User: The target is the Thoeris anti-defense 2-like domain-containing protein from Leptotrichiaceae.

Target sequence: MTFSEAFTIIREDGAKAMRLPKWNNDVRVKVQNLDGTLCNTHPYLYVESRFGRVPWIPNYVELFAKEWEIV

Starting antibody Fv, each chain numbered sequentially: VH: EVQLVESGGGVVQPGGSLRLSCVASGFSVSNSVMNWVRQAPGKGLEWVAFVAVDPNEKYYAESVRGRFTISRDDSKNTVFLQMDSLRPEDTAIYYCAKEIDPEETRFTGYAFAHWGQGTLVTVSS VL: QSALTQPASVSGSPGQSITISCTGTSSNTIDYVAVSWYRQHPGEAPKAIIFDDSRRPSGISNRFSGSKFGNTASLTISGLQAEDEADYYCAAELAIDNELFGGGTKVTVL

The predicted pose of the binder on its target:
């Protein structure tokens, strides 16, 4: 599916994540929604992997990919 | 300079136990994904285990699951492999390896960037 | 335990190019899995020479190149030199707990 389709799904269901098939097996993008704290004032996308959680900064190859999967 | 030094190998009887150590320098194991890879004499490479940046997140090859435990001590910058119920087929050189950092791979391209020189484990009666 | 398939040996003369293949199985394919390559000189630890199918770590000569087409990855060594005589292993992580090496290829420089 496209980025737009996958993002719509994970934005509305915090239990779901999205990934590209070539990424390492543990790698996924999740949405951090507002949690009502002063430390988290904007929603963002993060990468979860064996290296922990880091803010996701996509490139154009990823944004225009059509192989996005929900996990 | 990244360096990894393994120790704790030796000769042990089947059913015995050994604990391997891997002392790291030039980087922090607490921010790294650390692996054990083994090589039986005259044979190829076989992945054994890794510990993620989260020290409670651990993965094992099927051949060692339930017998081996990977761990680390961040205060000593050291990774361990506890090997129990050893079998003759566990005889190998055991390498400690640092996985390539995610900044270099963009989360694709899993690789063992740095290796120690290995420690020999011999399991024989 | 299954391994990725590599030829047991490959030989070439100095200055030639050689190619080592690495093939997944029908049940454990590598077409969507990143492949890495390692060189091991006798008595030494392995050294990473290619990751992500075709990328070289810092300090690795551009004589080493990697590619992948379908279920087969390839390592090419151009301008073959005596120090290239070693064992070469491909690797792929098929699952988070199933990181698999090829059986290894001995490269001989004639």
């Amino acid at each position: 599916m496209t980025f737009s389709e996958a993002f719509t799904i994970i934005r509305e269901d915090g239990a779901k994540a999205m990934r590209l098939p070539k990424w390492n097996n543990d790698v996924r993008v999740k949405v951090q929604n507002l949690d009502g704290t002063l430390c988290n004032t904007h929603p963002y996308l993060y990468v979860e992997s064996r290296f922990g959680r880091v803010p996701w900064i996509p490139n154009y190859v990823e944004l225009f990919a059509k192989e996005w999967e929900i996990v | 300079e990244v360096q990894l030094v393994e120790s704790g190998g030796g000769v042990v009887q089947p059913g015995g136990s050994l604990r391997l150590s891997c002392v790291a320098s030039g980087f922090s194991v607490s921010n790294s994904v650390m692996n054990w890879v083994r090589q039986a004499p005259g044979k190829g490479l076989e992945w054994v285990a890794f510990v993620a940046v989260d020290p409670n997140e651990k993965y094992y090859a099927e051949s060692v699951r339930g017998r081996f435990t990977i761990s680390r001590d961040d205060s000593k910058n050291t990774v361990f492999l506890q090997m129990d119920s050893l079998r003759p087929e566990d005889t190998a050189i055991y390498y400690c390896a640092k996985e390539i950092d995610p900044e270099e791979t963009r989360f694709t391209g899993y690789a063992f960037a740095h290796w120690g020189q290995g420690t020999l484990v011999t399991v024989s009666s | 335990q299954s391994a990725l398939t590599q030829p047991a040996s490959v030989s070439g003369s100095p200055g030639q190019s050689i190619t080592i293949s690495c093939t997944g199985t029908s049940s454990n394919t590598i077409d969507y899995v990143a492949v890495s390559w390692y060189r091991q000189h006798p008595g030494e630890a392995p050294k990473a020479i290619i990751f992500d199918d075709s990328r070289r770590p810092s300090g690795i000569s551009n004589r080493f190149s990697g590619s992948k087409f379908g279920n087969t990855a390839s390592l090419t060594i151009s301008g073959l030199q005596a120090e290239d005589e070693a064992d070469y292993y491909c690797a792929a992580e098929l699952a988070i707990d199933n990181e698999l090496f090829g059986g290894g290829t001995k490269v001989t420089v004639l």

Advisor: All structures and binding effects here are computed predictions, and none is measured.

User: The first trial is heavy-chain F50W/light-chain A95Q. Phe50 packs against target Arg50, and Ala95 grazes target Asn25. Is this a predicted improvement or a regression?

Advisor: Neither; it performs on par, so the starting design remains the parent. Trp50 and Gln95 make the same contacts, so the extra bulk apparently adds little.

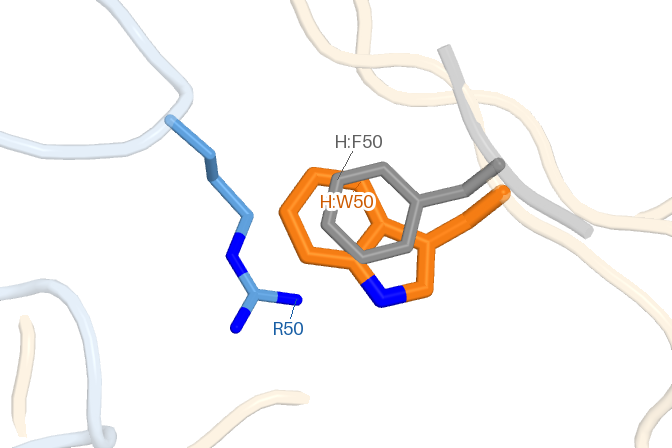
Heavy-chain F50W beside target Arg50, with the old side chain gray, the new one orange and target residues blue. The close-ups each come from a single predicted structure, whose polar contacts are dashed; a bond that most other predictions lack is treated as absent in the text.

User: In heavy-chain G109S/light-chain I96E, Gly109 brushes target Asn24 and Ile96 rests on target Asp26. Is the predicted binder stronger, weaker or unchanged?

Advisor: Weaker, with no reliable placement on the target. Glu96 may repel Asp26, or the loop may need glycine's flexibility.

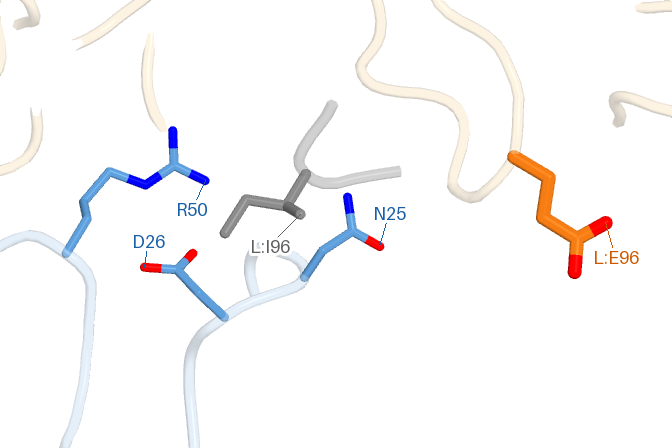
Light-chain I96E, overlaid on the parent's pose, near target Asn25, Asp26 and Arg50.

User: Take heavy-chain I100T/R106T. Ile100 skims target Phe51, while Arg106 hydrogen-bonds to the target's Ile57 backbone and salt-bridges its Glu62. Is affinity expected to rise?

Advisor: No, predicted affinity is about unchanged, and the parent stays. Thr100 still skims Phe51 and Thr106 makes no lasting contact. Heavy-chain Phe107 gains packing on target Trp23 and Trp56, perhaps offsetting the lost bonds.

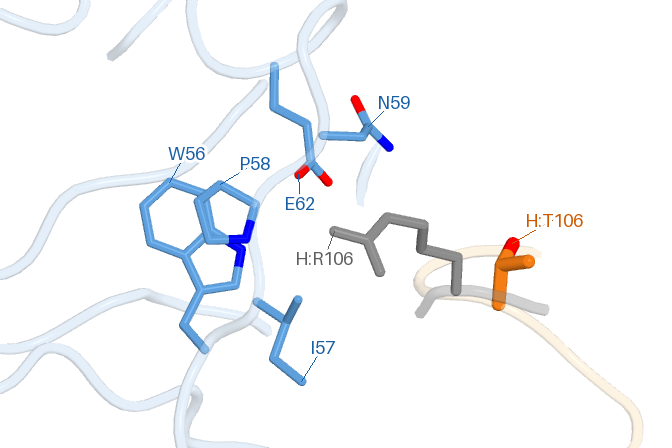
Heavy-chain R106T with target Trp56, Ile57, Asn59 and Glu62.

User: Heavy-chain E99Y replaces a glutamate that salt-bridges target Arg50. Tell me if it compromises predicted binding.

Advisor: It doesn't; it strengthens it, and this becomes the parent. Tyr99 hydrogen-bonds to Arg50 and packs against both it and target Phe51. Light-chain Glu99 also loses its salt bridge to Arg50, so a ring that combines packing with a polar bond seems worth more here than charge pairing.

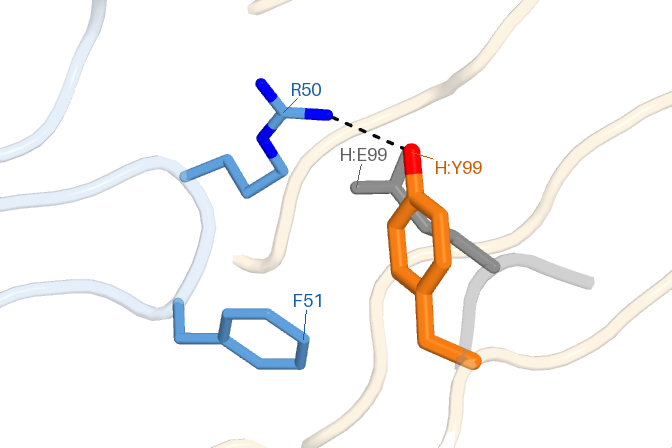
Heavy-chain E99Y with target Arg50 and Phe51.

User: Next is heavy-chain V33D, where valine packs against target Arg50 and Phe51. Does the prediction improve or regress?

Advisor: It regresses sharply, leaving the binding pose uncertain. Despite the nearby arginine, aspartate probably fits poorly where a nonpolar side chain meets Phe51.

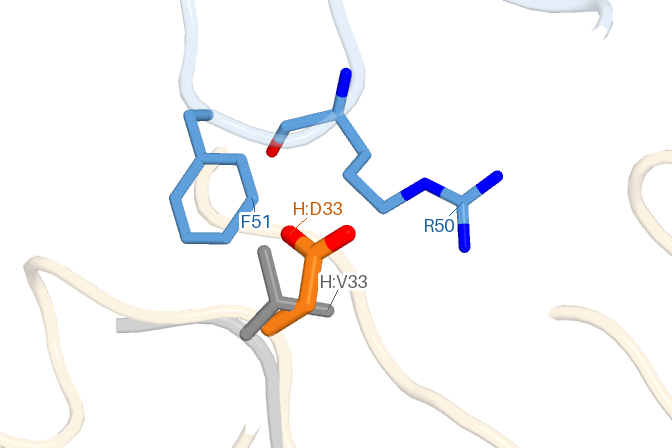
Heavy-chain V33D, overlaid on the parent's pose, beside target Arg50 and Phe51.

User: Heavy-chain V33Y/light-chain A95R replaces that same valine and the alanine grazing target Asn25. Stronger, weaker or no change?

Advisor: Much weaker in the prediction, again without a dependable pose. Tyrosine may be too large for the valine's space, though Arg95 could contribute.

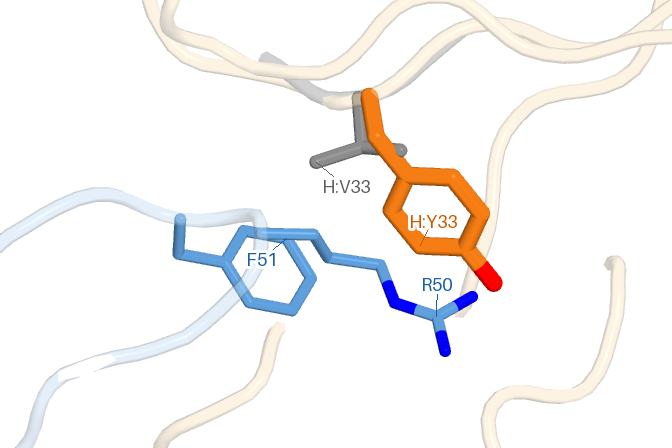
Heavy-chain V33Y with target Arg50 and Phe51.

User: In heavy-chain Y110L/light-chain A95D, Tyr110 lies against target Asn24, Arg50 and Phe51, and Ala95 again grazes Asn25. Is this a predicted affinity gain?

Advisor: Yes, predicted affinity improves, and both replacements carry forward. Leu110 keeps that packing, and Asp95 remains peripheral. Heavy-chain Phe107 and light-chain Glu93 gain backbone hydrogen bonds with target Asn24 and Asn25, respectively, while light-chain Asp52 and Asp53 lose their salt bridges to target Lys22. The smaller leucine may let the loops settle better, but neither replacement is isolated.

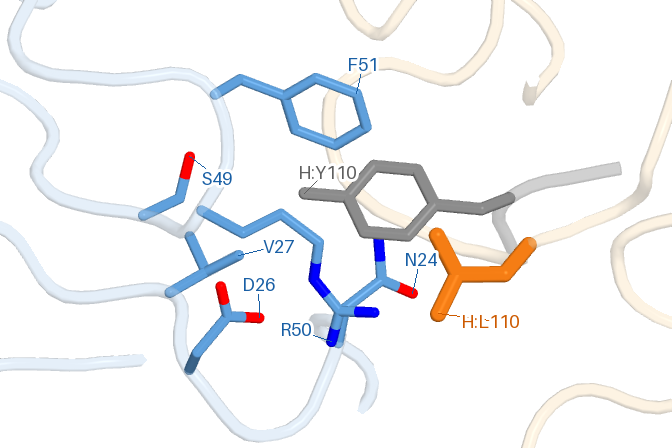
Heavy-chain Y110L with target Asn24, Arg50, Phe51 and their neighbors.

User: Consider heavy-chain T108Y/light-chain D95S. Thr108 now packs on target Lys22, and Asp95 brushes target Asn25. Is predicted binding compromised?

Advisor: No, it is strengthened, giving a new parent. Tyr108 packs against target Lys22, Trp23 and Glu62 and hydrogen-bonds to the latter two. Ser95 stays marginal, so tyrosine's reach and hydroxyl are the likelier cause, although the pair changes together.

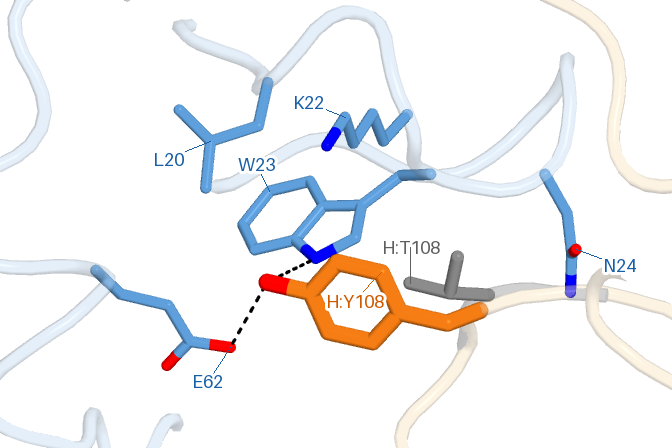
Heavy-chain T108Y with target Lys22, Trp23 and Glu62.

User: Now heavy-chain R106E/F107W. Arg106 salt-bridges target Glu62. Phe107 makes backbone hydrogen bonds with target Asn24 and packs on its Val27, Val47 and Phe51. Improvement or regression?

Advisor: A large predicted regression. Trp107 keeps the Asn24 bonds and valine contacts but trades Phe51 for target Trp23 and Val54. Glu106 holds no contact, and heavy-chain Tyr108 loses Glu62. Repulsion between the glutamates or an oversized ring could be responsible.

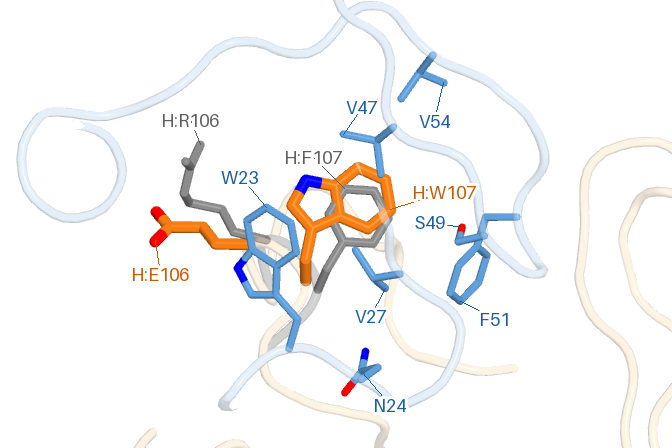
Heavy-chain R106E/F107W with target Trp23, Asn24, Val27, Val47, Phe51 and Val54.

User: In heavy-chain Y99E/Y108T, Tyr99 contacts target Arg50 and Phe51, and Tyr108 contacts target Lys22, Trp23 and Glu62. Which bin: stronger, weaker or unchanged?

Advisor: Predicted to be far weaker. Glu99 only packs on Phe51, and Thr108 just skims the target. Undoing both tyrosines removes their hydrogen bonds and much of their packing, which likely explains the drop.

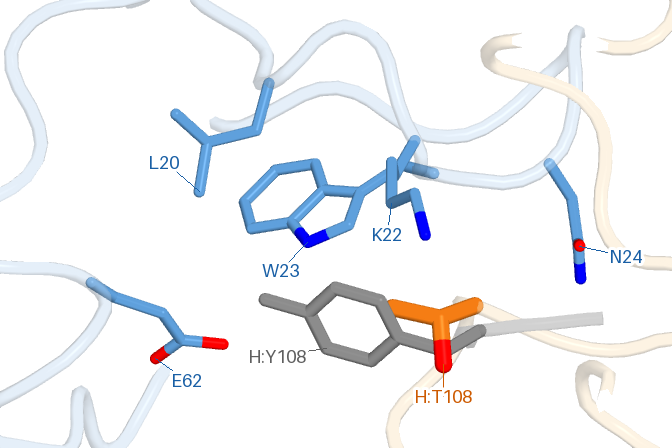
Heavy-chain Y108T with target Lys22, Trp23, Asn24 and Glu62.

User: Heavy-chain V53L/Y99E changes Tyr99 along with Val53, which shares a backbone hydrogen bond with target Arg50 and packs on target Phe51. Does computed affinity rise?

Advisor: No, it falls steeply. Leu53 keeps valine's contacts, while Glu99 salt-bridges Arg50 but loses the ring's packing. This again suggests that charge cannot substitute for tyrosine, though leucine may share the blame.

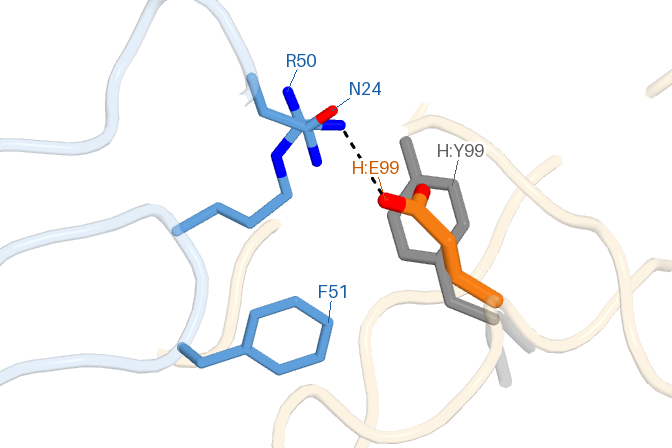
Heavy-chain Y99E with target Asn24, Arg50 and Phe51.

User: Heavy-chain F50V/F107H replaces the rings against target Arg50 and against target Val27, Val47 and Phe51, respectively. Tell me if binding suffers.

Advisor: Yes, predicted binding is badly compromised. Val50 no longer holds Arg50. His107 keeps the valine contacts and adds target Trp23, but loses Phe51 and part of the bonding to target Asn24. A polar ring probably suits this hydrophobic patch less well, and the shorter Val50 may add to the loss.

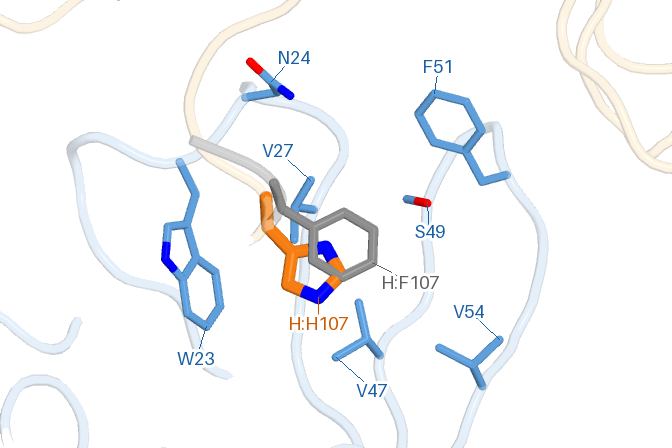
Heavy-chain F107H with target Trp23, Asn24, Val27, Val47 and Phe51.

User: In heavy-chain V33A/F107P, Val33 meets target Arg50 and Phe51, while Phe107 covers the hydrophobic patch and bonds to target Asn24. Better or worse than the parent?

Advisor: Much worse, by prediction. Ala33 loses Phe51, and Pro107 only brushes the patch. Proline also lacks a backbone NH, and the Asn24 bonds disappear, so both lost packing and lost bonding probably matter.

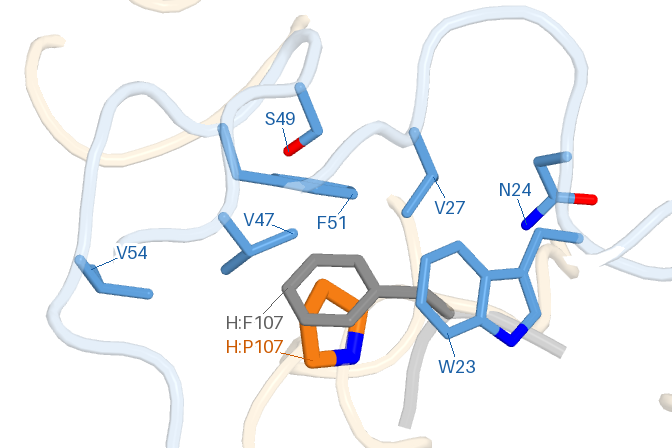
Heavy-chain F107P with target Asn24, Val27, Val47, Ser49 and Phe51.

User: Heavy-chain P102F/F107S replaces Phe107 together with Pro102, which also rests on target Phe51. Sort it as stronger, weaker or unchanged.

Advisor: A far weaker predicted binder. Neither new residue keeps a stable contact, and heavy-chain Tyr108 loses its hydrogen bond to target Trp23. Serine likely leaves the patch uncovered, and removing proline may loosen the loop.

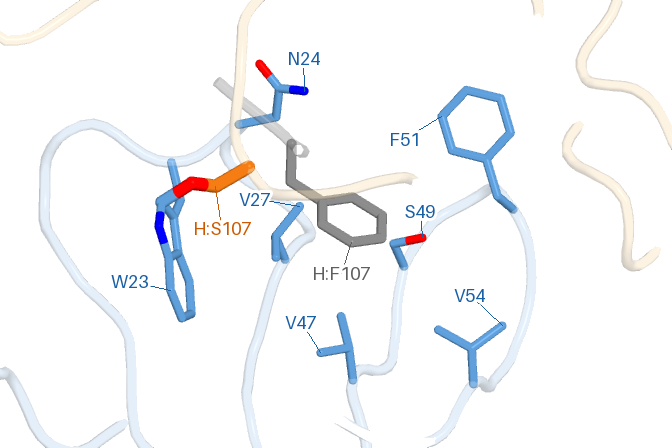
Heavy-chain F107S with target Trp23, Asn24, Val27, Val47 and Phe51.

User: In heavy-chain R106Y/light-chain Y32L, Arg106 pairs with target Glu62 and Tyr32 grazes target Pro21. Is this a predicted gain of affinity?

Advisor: No, predicted affinity drops. Tyr106 packs on target Val47, Phe51 and Val54, while Leu32 only skims target Pro21 and Lys22. Heavy-chain Phe107 loses Phe51 and a bond to target Asn24, so the new ring may be competing for its place.

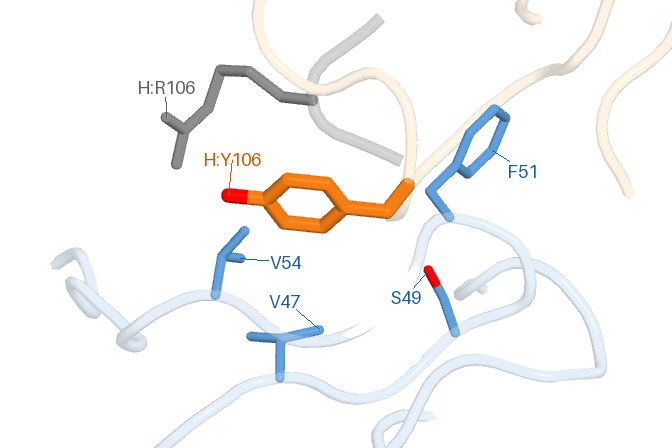
Heavy-chain R106Y, with the parent overlaid on the new pose, near target Val47, Ser49, Phe51 and Val54.

User: Heavy-chain V33I adds a methylene to the valine against target Arg50 and Phe51. Does it compromise predicted binding?

Advisor: Yes, severely. Ile33 keeps both contacts, but heavy-chain Tyr99 loses its packing on Arg50 and heavy-chain Phe107 loses Phe51. The site seems so snug that even a little extra bulk disturbs the neighbors.

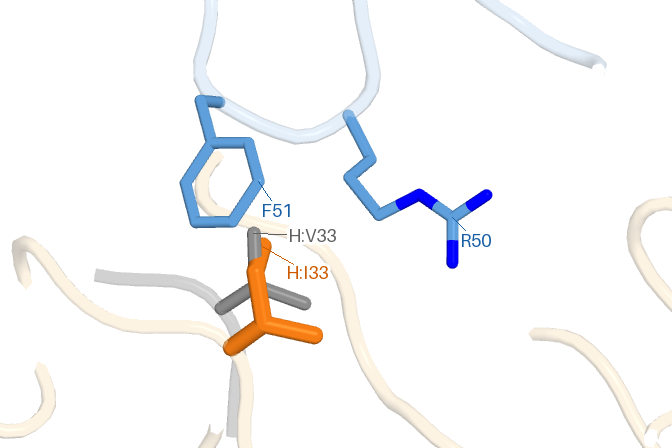
Heavy-chain V33I with target Arg50 and Phe51.

User: Which design is best overall?

Advisor: The one carrying heavy-chain E99Y/T108Y/Y110L and light-chain A95S. It is predicted to bind far better than the start, with a confidently modelled interface.

Final sequences: VH: EVQLVESGGGVVQPGGSLRLSCVASGFSVSNSVMNWVRQAPGKGLEWVAFVAVDPNEKYYAESVRGRFTISRDDSKNTVFLQMDSLRPEDTAIYYCAKYIDPEETRFYGLAFAHWGQGTLVTVSS VL: QSALTQPASVSGSPGQSITISCTGTSSNTIDYVAVSWYRQHPGEAPKAIIFDDSRRPSGISNRFSGSKFGNTASLTISGLQAEDEADYYCAAELSIDNELFGGGTKVTVL

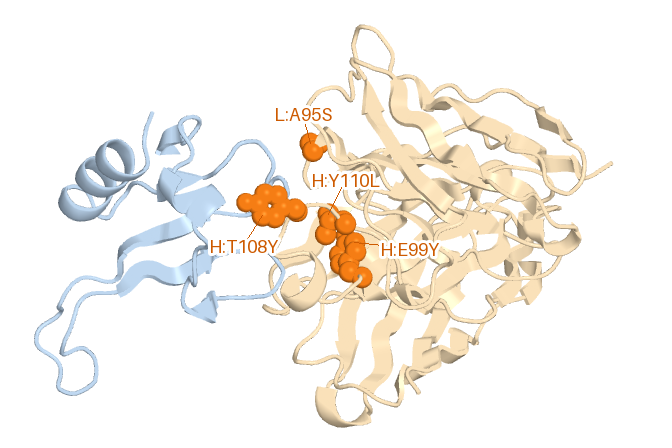
The final complex, with the target pale blue, the binder pale orange and side chains that differ from the start as orange spheres.

User: What does this target want from a binder?

Advisor: The predictions favor close packing around target Arg50 and Phe51, with tyrosine at heavy-chain 99 and valine at heavy-chain 33, supported by heavy-chain Phe50, Val53, Pro102 and Leu110. They favor phenylalanine at heavy-chain 107 to cover target Val27, Val47 and Phe51 while its backbone bonds to target Asn24, and tyrosine at heavy-chain 108 to reach target Lys22, Trp23 and Glu62. Light-chain Glu93 supplies polar contacts to target Asn25 and Arg50, while light-chain 95 stays peripheral.

They disfavor resizing or charging heavy-chain Val33 and trading heavy-chain Tyr99 for a salt bridge. Replacing heavy-chain Phe107, crowding it with another ring, or putting acids near target Asp26 or Glu62 also looks unfavorable, though that evidence comes from paired replacements.